Target, a thiol oxidase from a viral metagenome: MPCACKHNEPEYPVTDNWGPSLWKILHALAEKGGKVVIPSFRDDEKRQWILLIEIMPKMIPCENCREHALQWILRHPIKAIKDIGPNEMYEWITTWVYEFHEDVNRRTGKPSFDKALLSQVYGQVDINTVYKEMKPFIETAIRLSGITLFPWQKWTNYLRMLSSLYGL

Starting binder, a nanobody: QVKLEESGGGLVQAGGSLRLSCAASGRTDILYLMGWFRQTPGKERELVAAITLNNGATHYADSVKGRFTISRDNAKSTVYLQMNSLKPEDTAVYYCAAFELKKEQWYWGPGTQVTVSS

Modelled complex:
């Protein structure tokens, strides 16, 4: 029997639905920075970080959040990662993600997060579980035409590729 | 809602010891990490020690390593800070803090004064 409620649309997602999940994924990946499972993966690691970060704004459901992320990336190019040595990778990428998150915290009136706690908080995060929590909110935004499907598919693929370089 | 309540502060002589306690109540199942911050007048709060509640992993500020020990009570939502070899520069208001990972939200206790005299 068909459901009588088939015409109710889900509410367009608010930033609190997906934002914390996105930060958890980015910080958890950054905690793996430089820790590729095979040393020959180091160039691919940098490439996947660049691809992941540069497509990310296009899959952000909130227009203001998307513009903020675009401006941050323009002023703090992720491509600078190409110029760092392998012993600097961990500190560089954890700092890049941290400073981005702190800029958002400052703009939104949220308290500063102590950088010394990054590893404690994000070092044990299960990225796949967090991705599964975020996914339905992003897909609702796509269904409601707030963003398009292709950037989400690309970001998902880059996330999977980068994660595999860390053995995840 | 999460509430944090500190106890164990007070006045102590340099070289002495104190043990701080922080009891969490309410929705404590959502907490990922608990810790201690301290603040002197005119300065920002600084991290002292933290413990991750699911696995017991710890972190210490450099200024307190080897002197302070953070621990938890497995049966209760309580964390402790054992402070040994206290110095006058340890004088501050000590705040218990807890972090909810899902919402990325901090909860704070009201603070307890620790004063270390020469």
């Amino acid at each position: 029997m068909p459901c009588a409620c088939k015409h109710n649309e889900p509410e367009y997602p608010v930033t609190d639905n997906w934002g914390p999940s996105l930060w958890k994924i980015l910080h958890a990946l950054a905690e793996k920075g430089g820790k590729v499972v095979i040393p020959s993966f180091r160039d691919d690691e940098k490439r996947q970080w660049i691809l992941l970060i540069e497509i990310m704004p296009k899959m952000i459901p909130c227009e203001n959040c998307r513009e903020h992320a675009l401006q941050w990336i323009l002023r703090h190019p992720i491509k600078a990662i190409k110029d760092i040595g392998p012993n600097e990778m961990y500190e560089w990428i954890t700092t890049w993600v941290y400073e981005f998150h702190e800029d958002v915290n400052r703009r939104t009136g949220k308290p500063s997060f102590d950088k010394a706690l990054l590893s404690q908080v994000y070092g044990q995060v299960d990225i796949n579980t967090v991705y599964k929590e975020m996914k339905p909110f992003i897909e609702t935004a796509i269904r409601l035409s707030g963003i398009t499907l292709f950037p989400w598919q690309k970001w998902t693929n880059y996330l999977r590729m980068l994660s595999s370089l860390y053995g995840l | 809602q999460v509430k944090l309540e500190e106890s164990g502060g007070g006045l102590v002589q340099a070289g002495g010891s104190l043990r701080l306690s922080c009891a969490a109540s309410g929705r404590t199942d959502i907490l990922y990490l608990m810790g201690w911050f301290r603040q002197t007048p005119g300065k920002e709060r600084e991290l002292v020690a933290a413990i991750t509640l699911n696995n017991g992993a710890t972190h210490y500020a450099d200024s307190v390593k080897g002197r302070f020990t953070i621990s938890r009570d497995n049966a209760k939502s309580t964390v402790y800070l054992q402070m040994n070899s206290l110095k006058p520069e340890d004088t501050a208001v000590y705040y218990c803090a807890a972090f909810e990972l899902k919402k990325e939200q901090w909860y704070w206790g009201p603070g307890t004064q620790v004063t270390v005299s020469s």

The structures described here are computed models, and every effect on binding is likewise a calculated estimate, not a laboratory measurement.

### Candidate 1: Asn55 to Ser and Ala57 to Val

Both substitutions fall in CDR2 of the nanobody, with residues counted sequentially along the chain shown. Asn55 gives way to a smaller polar residue, and Ala57 to a bulkier hydrophobic one. In the starting binder, the model does not settle on a placement against the target, so no contact can be assigned to either original residue.

The Asn55 to Ser, Ala57 to Val variant is predicted to bind the target less avidly than the running best, which is still the starting binder. The new side chains have no dependable contacts either, so the contacts cannot explain the drop, and the two changes cannot be separated.

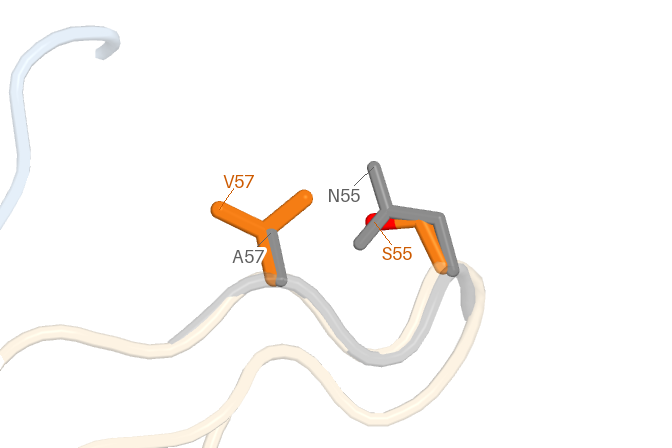
The Asn55 to Ser and Ala57 to Val substitutions, with the old binder laid onto the new pose (old side chains gray, new ones orange, target residues blue); no target residue is close enough to be drawn. Dashes in these pictures mark polar contacts in a single prediction; some don't hold up in repeat predictions, and the text doesn't count them.

### Candidate 2: Tyr32 to Asn and Ala57 to Asp

The starting binder is again the parent. Tyr32, in CDR1, is a large aromatic residue, and Asn is small and polar. At position 57 in CDR2, Asp brings a negative charge where Ala has only a methyl group. Neither original residue has a contact that can be trusted.

If Tyr32 to Asn and Ala57 to Asp are made together, binding to the target is predicted to be poorer. The starting binder is retained. Asn32 and Asp57 have no reliable placement, so the model offers no structural account of the loss and no way to divide it between them.

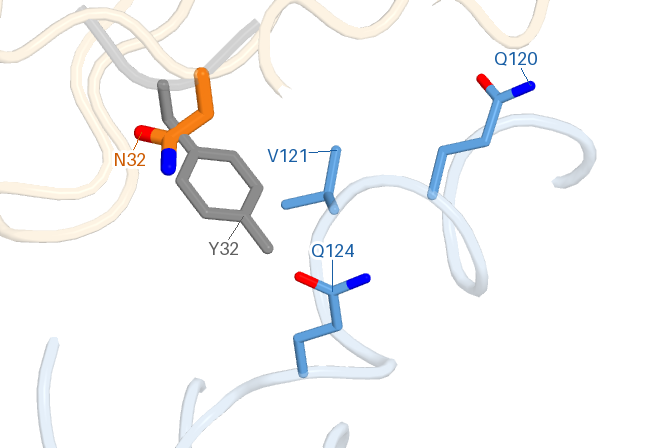
The Tyr32 to Asn substitution, shown with target residues Gln120, Val121 and Gln124.

### Candidate 3: Tyr32 to Phe and Leu33 to Trp

Two neighbors in CDR1 change in the starting binder. Tyr32 to Phe keeps the aromatic ring but removes its hydroxyl group. Leu33 to Trp replaces a medium-sized aliphatic side chain with the largest aromatic one. The contacts of both original residues remain undefined.

Our model estimates that Tyr32 to Phe with Leu33 to Trp diminishes binding. The starting binder stays the running best. No trustworthy contact appears for Phe32 or Trp33, and this pair alone does not show which substitution is responsible.

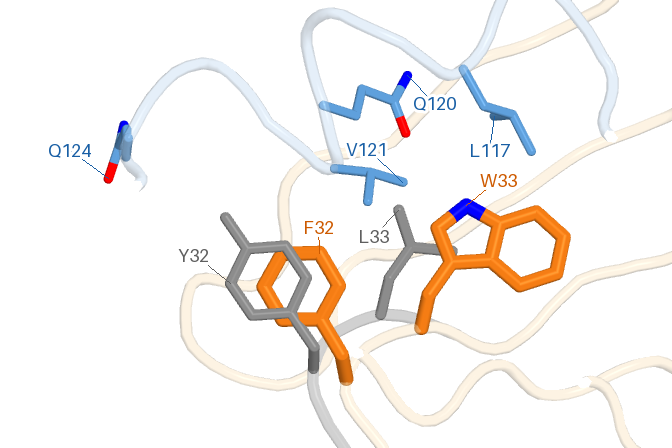
The Tyr32 to Phe and Leu33 to Trp substitutions, shown with target residues Leu117, Gln120, Val121 and Gln124.

### Candidate 4: Tyr32 to Phe

Here Tyr32 to Phe is made alone in the starting binder, and Leu33 is left in place. As before, the contacts of the original Tyr32 are unknown.

In the Tyr32 to Phe variant, predicted recognition of the target is improved over the running best, and the substitution is carried forward. The model now places the binder with confidence, and Phe32 lies against the target's Val121. A likely reason is that Phe, lacking the polar hydroxyl, is better suited to a hydrophobic neighbor. The comparison also informs candidate 3: the same Phe32 accompanied by Trp33 does worse, so Trp33 is the probable burden there.

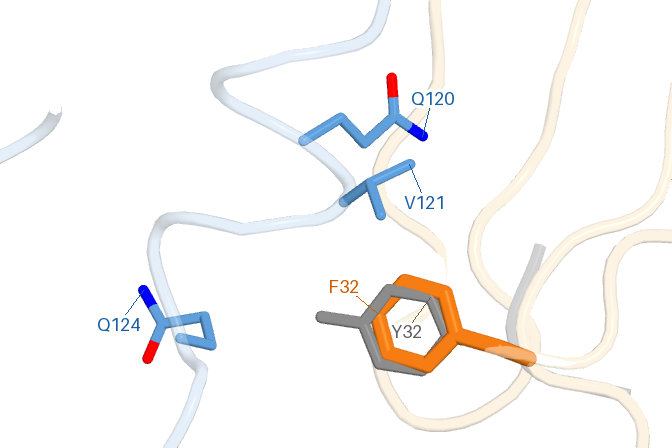
The Tyr32 to Phe substitution, shown with target residues Gln120, Val121 and Gln124.

### Candidate 5: Phe99 to Met and Glu104 to Pro

These substitutions are in CDR3 of the binder that now carries Phe32. Phe99 packs against the target's Phe113 and Val121. Glu104 touches Pro20, Lys24 and Tyr122, and also hydrogen-bonds to Tyr122. Met is hydrophobic but not aromatic, while Pro has neither charge nor a polar side chain.

The Phe99 to Met, Glu104 to Pro variant is predicted to bind the target far less avidly than the running best, so the Phe32 binder is kept. The confident placement disappears, along with the contacts of both residues. Losing the polar, charged Glu104 side chain may contribute, but the two effects cannot be told apart.

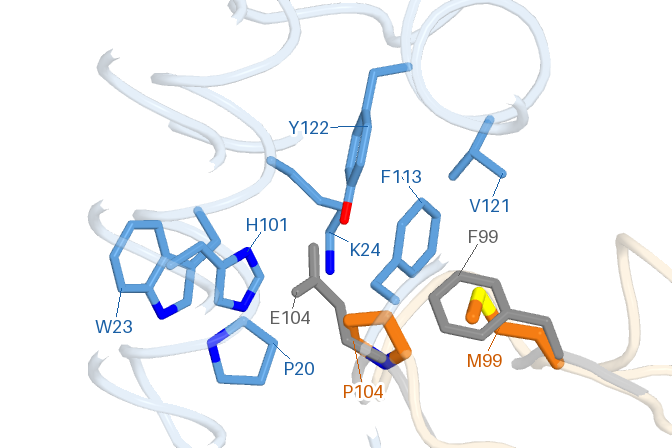
The Phe99 to Met and Glu104 to Pro substitutions, laid onto the earlier design's pose, with target residues Pro20, Trp23, Lys24, His101, Phe113, Val121 and Tyr122.

### Candidate 6: Phe99 to Met and Trp106 to Ser

Phe99 to Met returns, now paired with a different CDR3 change in the Phe32 binder. Trp106 packs against the target's Phe113 and Leu117, next to the patch that Phe99 covers. Ser is small and polar.

If Phe99 to Met and Trp106 to Ser are made, binding to the target is predicted to be much poorer. The Phe32 binder remains the running best. Neither new residue has a defined contact. The pair removes two aromatic side chains from a hydrophobic patch, which plausibly weakens it, although the share owed to each is unknown.

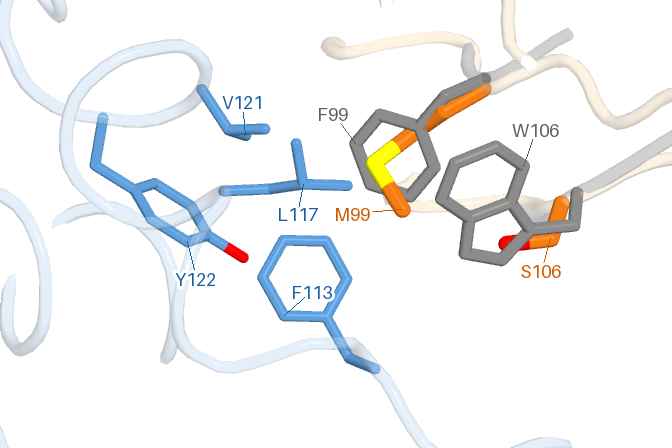
The Phe99 to Met and Trp106 to Ser substitutions, shown with target residues Phe113, Leu117, Val121 and Tyr122.

### Candidate 7: Phe32 to Asn and Thr52 to Leu

This candidate changes CDR1 and CDR2 of the Phe32 binder. Phe32 rests against the target's Val121, and Thr52 hydrogen-bonds to Gln120. The substitutions reverse the character of each site: Asn puts a polar group where the aromatic ring was, and Leu puts a hydrophobic side chain where the hydroxyl was.

Our model estimates that Phe32 to Asn with Thr52 to Leu strongly diminishes binding, and the parent is retained. The binder loses its confident placement. The probable reason is a mismatch in polarity, since Asn suits Val121 poorly and the Leu side chain cannot hydrogen-bond to Gln120. The pair does not reveal which matters more.

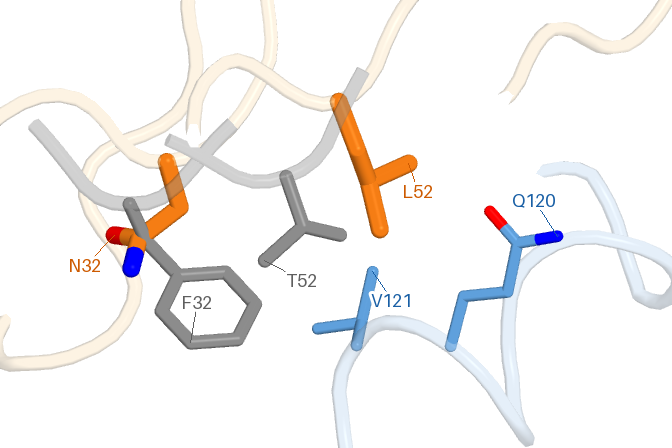
The Phe32 to Asn and Thr52 to Leu substitutions, shown with target residues Gln120 and Val121.

### Candidate 8: Lys102 to Asn

Lys102 sits in CDR3 of the Phe32 binder, and its backbone hydrogen-bonds to the target's Lys24. Asn is shorter and uncharged but still polar.

In the Lys102 to Asn variant, predicted recognition of the target is poorer than in the running best, which does not change. Asn102 makes a hydrogen bond to Lys24 through its side chain, in place of the earlier backbone bond. However, the neighboring Leu101 loses its own backbone hydrogen bond to Lys24. That loss may explain the decline, since one contact is exchanged while another vanishes.

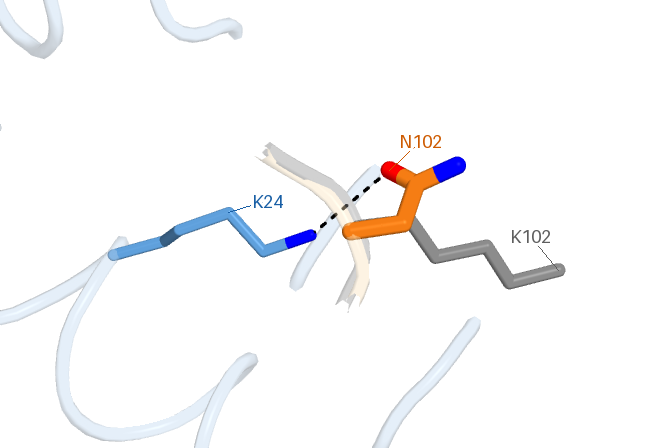
The Lys102 to Asn substitution, shown with target residue Lys24.

### Candidate 9: Phe32 to Leu and Phe99 to Tyr

Two Phe residues of the running best change together. Phe32 packs against the target's Val121, and Phe99 against Phe113 and Val121. Leu keeps the hydrophobic character but not the ring, while Tyr keeps the ring and adds a hydroxyl.

The Phe32 to Leu, Phe99 to Tyr variant is predicted to bind the target less avidly than the running best, and the Phe32 binder is again kept. Both new residues preserve the packing of the old ones. The losses are elsewhere: Leu33 no longer packs on Gln120, Leu101 loses its backbone hydrogen bond to Lys24, and Glu104 loses its hydrogen bond to Tyr122. These may account for the result, but why they follow from the substitutions is not clear.

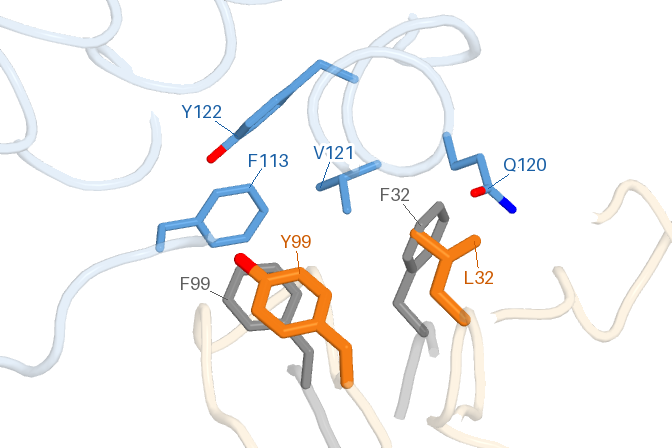
The Phe32 to Leu and Phe99 to Tyr substitutions, shown with target residues Phe113, Gln120, Val121 and Tyr122.

### Candidate 10: Thr52 to Val and His59 to Met

Both sites are in CDR2 of the Phe32 binder. Thr52 hydrogen-bonds to the target's Gln120, and His59 packs against Leu117. Val is close to Thr in size but has no hydroxyl, and Met replaces an aromatic ring with a flexible chain.

If Thr52 to Val and His59 to Met are made, binding to the target is predicted to be much poorer. The parent stays in front. No dependable contact remains at either site. Val, like the Leu tried earlier at position 52, has a side chain that cannot hydrogen-bond to Gln120, which is a plausible part of the cost. The contribution of Met59 stays open.

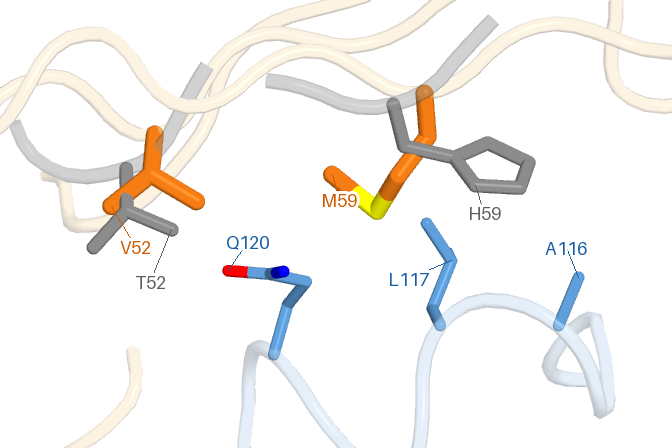
The Thr52 to Val and His59 to Met substitutions, shown with target residues Ala116, Leu117 and Gln120.

### Candidate 11: Leu101 to Ala

Leu101, in CDR3 of the Phe32 binder, does two jobs. Its side chain packs against the target's Lys24 and Tyr122, and its backbone hydrogen-bonds to Lys24. Ala retains the backbone but removes most of the side chain.

Our model estimates that Leu101 to Ala strongly diminishes binding, so Leu101 is retained. The confident placement is lost, and with it every contact of this residue. With only one substitution made, the effect belongs to position 101. The small Ala side chain probably leaves too little hydrophobic surface here.

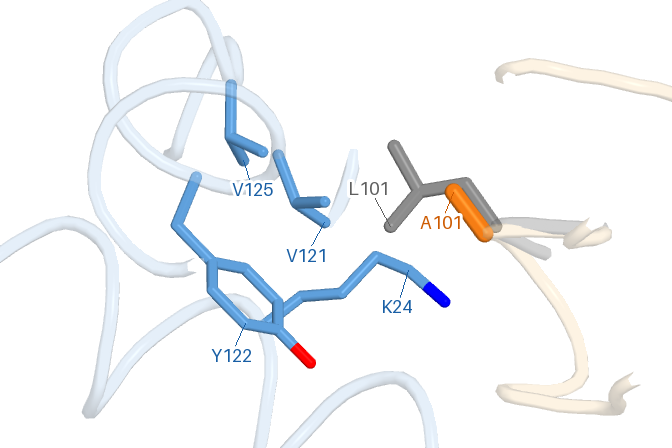
The Leu101 to Ala substitution, laid onto the earlier design's pose, with target residues Lys24, Val121, Tyr122 and Val125.

### Candidate 12: Leu33 to Ile

Leu33 in CDR1 of the Phe32 binder packs against the target's Gln120. Ile is its isomer, equally hydrophobic in kind and made of the same atoms, but branched closer to the backbone.

In the Leu33 to Ile variant, predicted recognition of the target is far poorer than in the running best, and Leu33 stays. Ile33 has no defined contact. Size and polarity hardly differ, so side-chain shape is the likelier cause, though the contacts alone do not explain so large an effect.

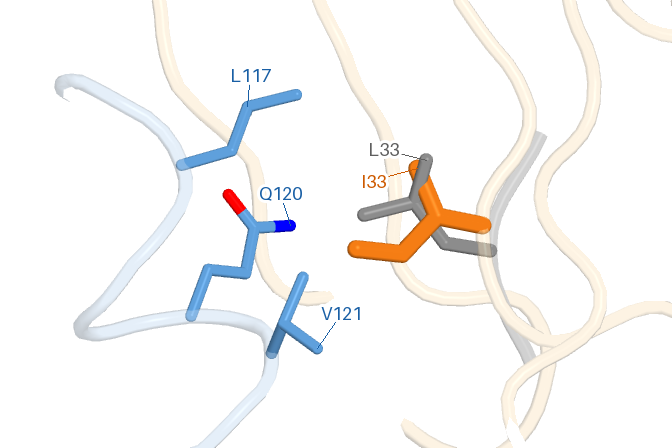
The Leu33 to Ile substitution, shown with target residues Leu117, Gln120 and Val121.

### Candidate 13: Ala57 to Leu

Ala57, in CDR2 of the Phe32 binder, hydrogen-bonds to the target's Gln120 through its backbone. Leu could in principle make the same bond, since the backbone is still there, but it carries a much larger side chain.

The Ala57 to Leu variant is predicted to bind the target far less avidly than the running best, which keeps its Ala57. The hydrogen bond is not seen again in any dependable placement. The added bulk may be hard to accommodate beside Gln120.

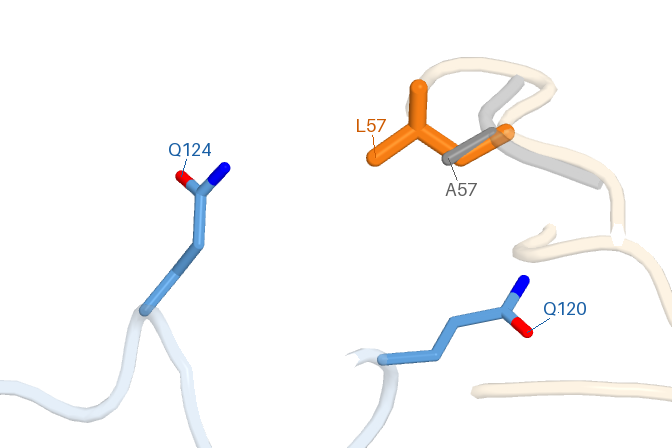
The Ala57 to Leu substitution, shown with target residues Gln120 and Gln124.

### Candidate 14: Leu101 to Ile

Position 101 in CDR3 is tested again in the Phe32 binder. Leu101 packs against the target's Lys24 and Tyr122 and holds Lys24 with a backbone hydrogen bond. Unlike Ala, Ile preserves the amount of hydrophobic side chain and changes only where it branches.

If Leu101 to Ile is made, binding to the target is predicted to be much poorer, and Leu101 remains in the running best. The confident placement vanishes once more. Hydrophobic bulk alone therefore seems insufficient at this position, and the shape of Leu probably matters too.

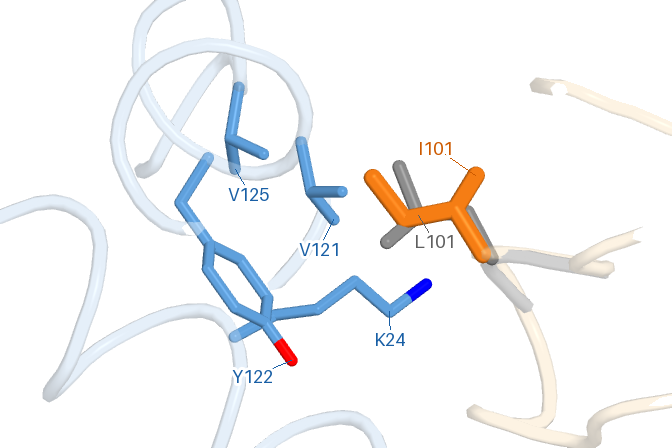
The Leu101 to Ile substitution, shown with target residues Lys24, Val121, Tyr122 and Val125.

### Candidate 15: Lys102 to Asn and Glu104 to Asp

Lys102 to Asn returns in the Phe32 binder, now together with Glu104 to Asp, also in CDR3. Lys102 makes a backbone hydrogen bond to the target's Lys24. Glu104 packs against Pro20, Lys24 and Tyr122 and hydrogen-bonds to Tyr122. Asp keeps the negative charge on a shorter side chain.

Our model estimates that Lys102 to Asn with Glu104 to Asp greatly boosts binding, and both substitutions are carried forward. Asn102 hydrogen-bonds to Lys24, while the backbone bond from Leu101 is lost, just as in candidate 8. Asp104 gives up Lys24 and Tyr122 but keeps Pro20, hydrogen-bonds to His101, and forms a salt bridge and a backbone hydrogen bond with Lys110. The opposite charges of Asp104 and Lys110 are a likely source of the gain. Asn102 alone was unfavorable, so the improvement depends on Asp104, but whether Asp104 would do as well beside Lys102 is untested.

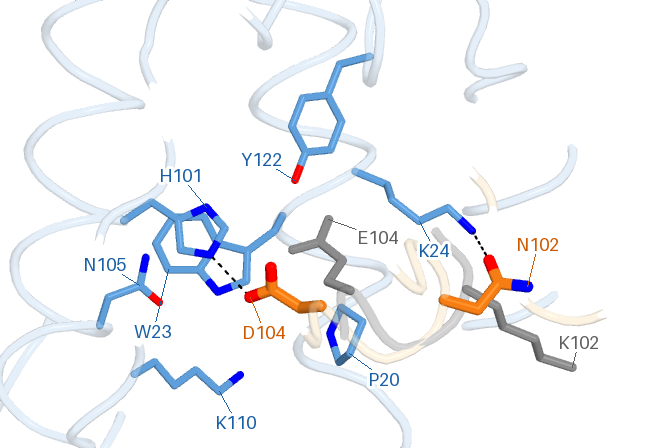
The Lys102 to Asn and Glu104 to Asp substitutions, shown with target residues Pro20, Trp23, Lys24, His101, Asn105, Lys110 and Tyr122.

### Candidate 16: Phe32 to Val and Phe99 to Tyr

The parent now carries Phe32, Asn102 and Asp104. Phe32 still packs against the target's Val121, and Phe99 against Phe113 and Val121. Val is hydrophobic but much smaller than Phe, and Tyr adds a hydroxyl to the ring at position 99.

In the Phe32 to Val, Phe99 to Tyr variant, predicted recognition of the target is far poorer than in the running best, which is left unchanged. Tyr99 keeps both of its packing partners, but Val32 has no lasting contact with the target. The short Val side chain may simply offer too little surface. Even so, the two substitutions came together, and a cost from Tyr99 is not excluded.

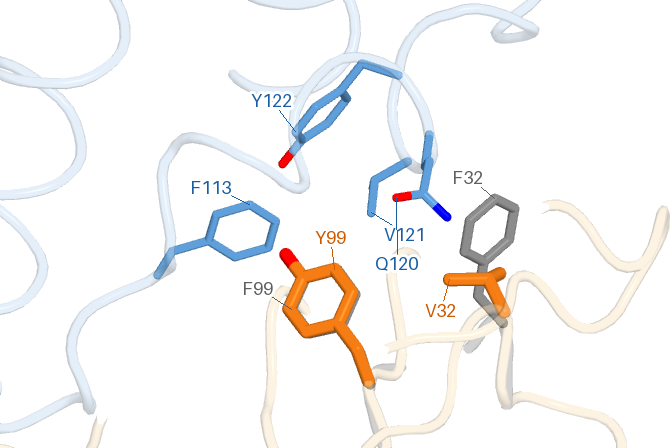
The Phe32 to Val and Phe99 to Tyr substitutions, shown with target residues Phe113, Gln120, Val121 and Tyr122.

### Candidate 17: Ile51 to Val

Ile51 lies in CDR2 of the binder with Phe32, Asn102 and Asp104, where it only grazes the target's Gln120. Val is slightly smaller and equally nonpolar.

The Ile51 to Val variant is predicted to bind the target about as well as the running best. It offers no gain, so Ile51 is kept. Val51 has the same marginal contact with Gln120, and a small change at the fringe of the interface would be expected to matter little.

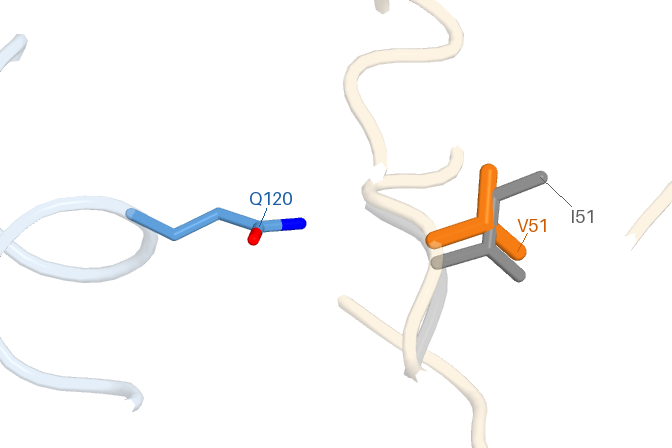
The Ile51 to Val substitution, shown with target residue Gln120.

### Candidate 18: Asn102 to Ser

Asn102, in CDR3 of the same parent, hydrogen-bonds to the target's Lys24. Ser is also polar and uncharged, but shorter.

If Asn102 to Ser is made, binding to the target is predicted to be poorer, and Asn102 is retained. Ser102 has only faint contact with Pro20 and Lys24, and the hydrogen bond is gone. The shorter side chain probably serves Lys24 less well, even though Ser is itself capable of hydrogen bonding.

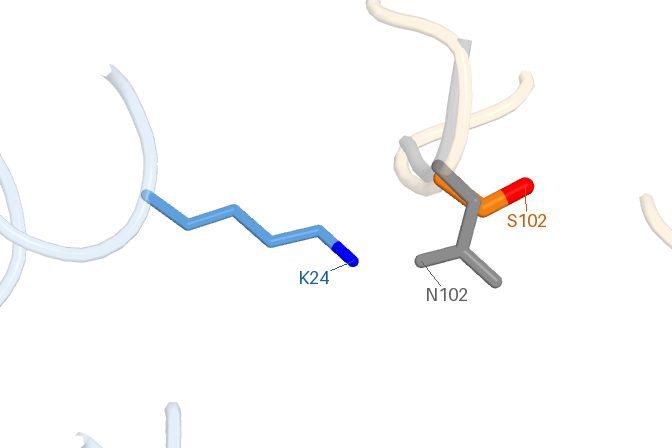
The Asn102 to Ser substitution, shown with target residue Lys24.

### The overall best

The overall best is the binder from candidate 15, with Phe32, Asn102 and Asp104. It is predicted to bind far better than the starting binder, and its modelled placement is confident.

Final binder: QVKLEESGGGLVQAGGSLRLSCAASGRTDILFLMGWFRQTPGKERELVAAITLNNGATHYADSVKGRFTISRDNAKSTVYLQMNSLKPEDTAVYYCAAFELNKDQWYWGPGTQVTVSS

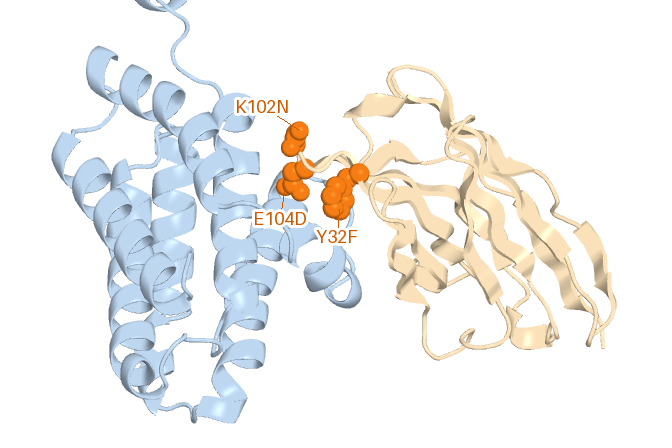
The whole final complex, with the target pale blue, the binder pale orange, and the side chains that differ from the start shown as orange spheres.

### What this target wants from a binder

The predictions favor a hydrophobic core flanked by specific polar contacts. On the target, Phe113, Leu117 and Val121 form the greasy part. On the binder, Phe32, Phe99 and Trp106 meet it with aromatic rings, while His59 and Leu47 add contacts at Leu117. Phe is favored over Tyr at position 32, as the single substitution shows. The alternatives at 59, 99 and 106 were tried only in pairs, so the case for keeping those residues is weaker.

Leu is strongly favored at positions 33 and 101. Ile fails at both when made alone, as does Ala at 101, so similar hydrophobicity is not enough.

Around Gln120, the predictions favor a small residue at 57, where Leu alone is costly, and a side chain able to hydrogen-bond at 52, although Val and Leu there were tested only alongside other changes. Position 51 tolerates Val.

The target's Lys24 and Lys110 call for polar and acidic partners. Asp104 suits Lys110, and Asn102 suits Lys24 better than Ser does once Asp104 is present. With Glu104, Lys102 is preferred to Asn102, so these two positions are best chosen together.

What to avoid, then, is bulk at 57, a reshaped side chain at 33 or 101, and, more tentatively, the loss of aromatic rings facing the hydrophobic patch or of the acidic group at 104.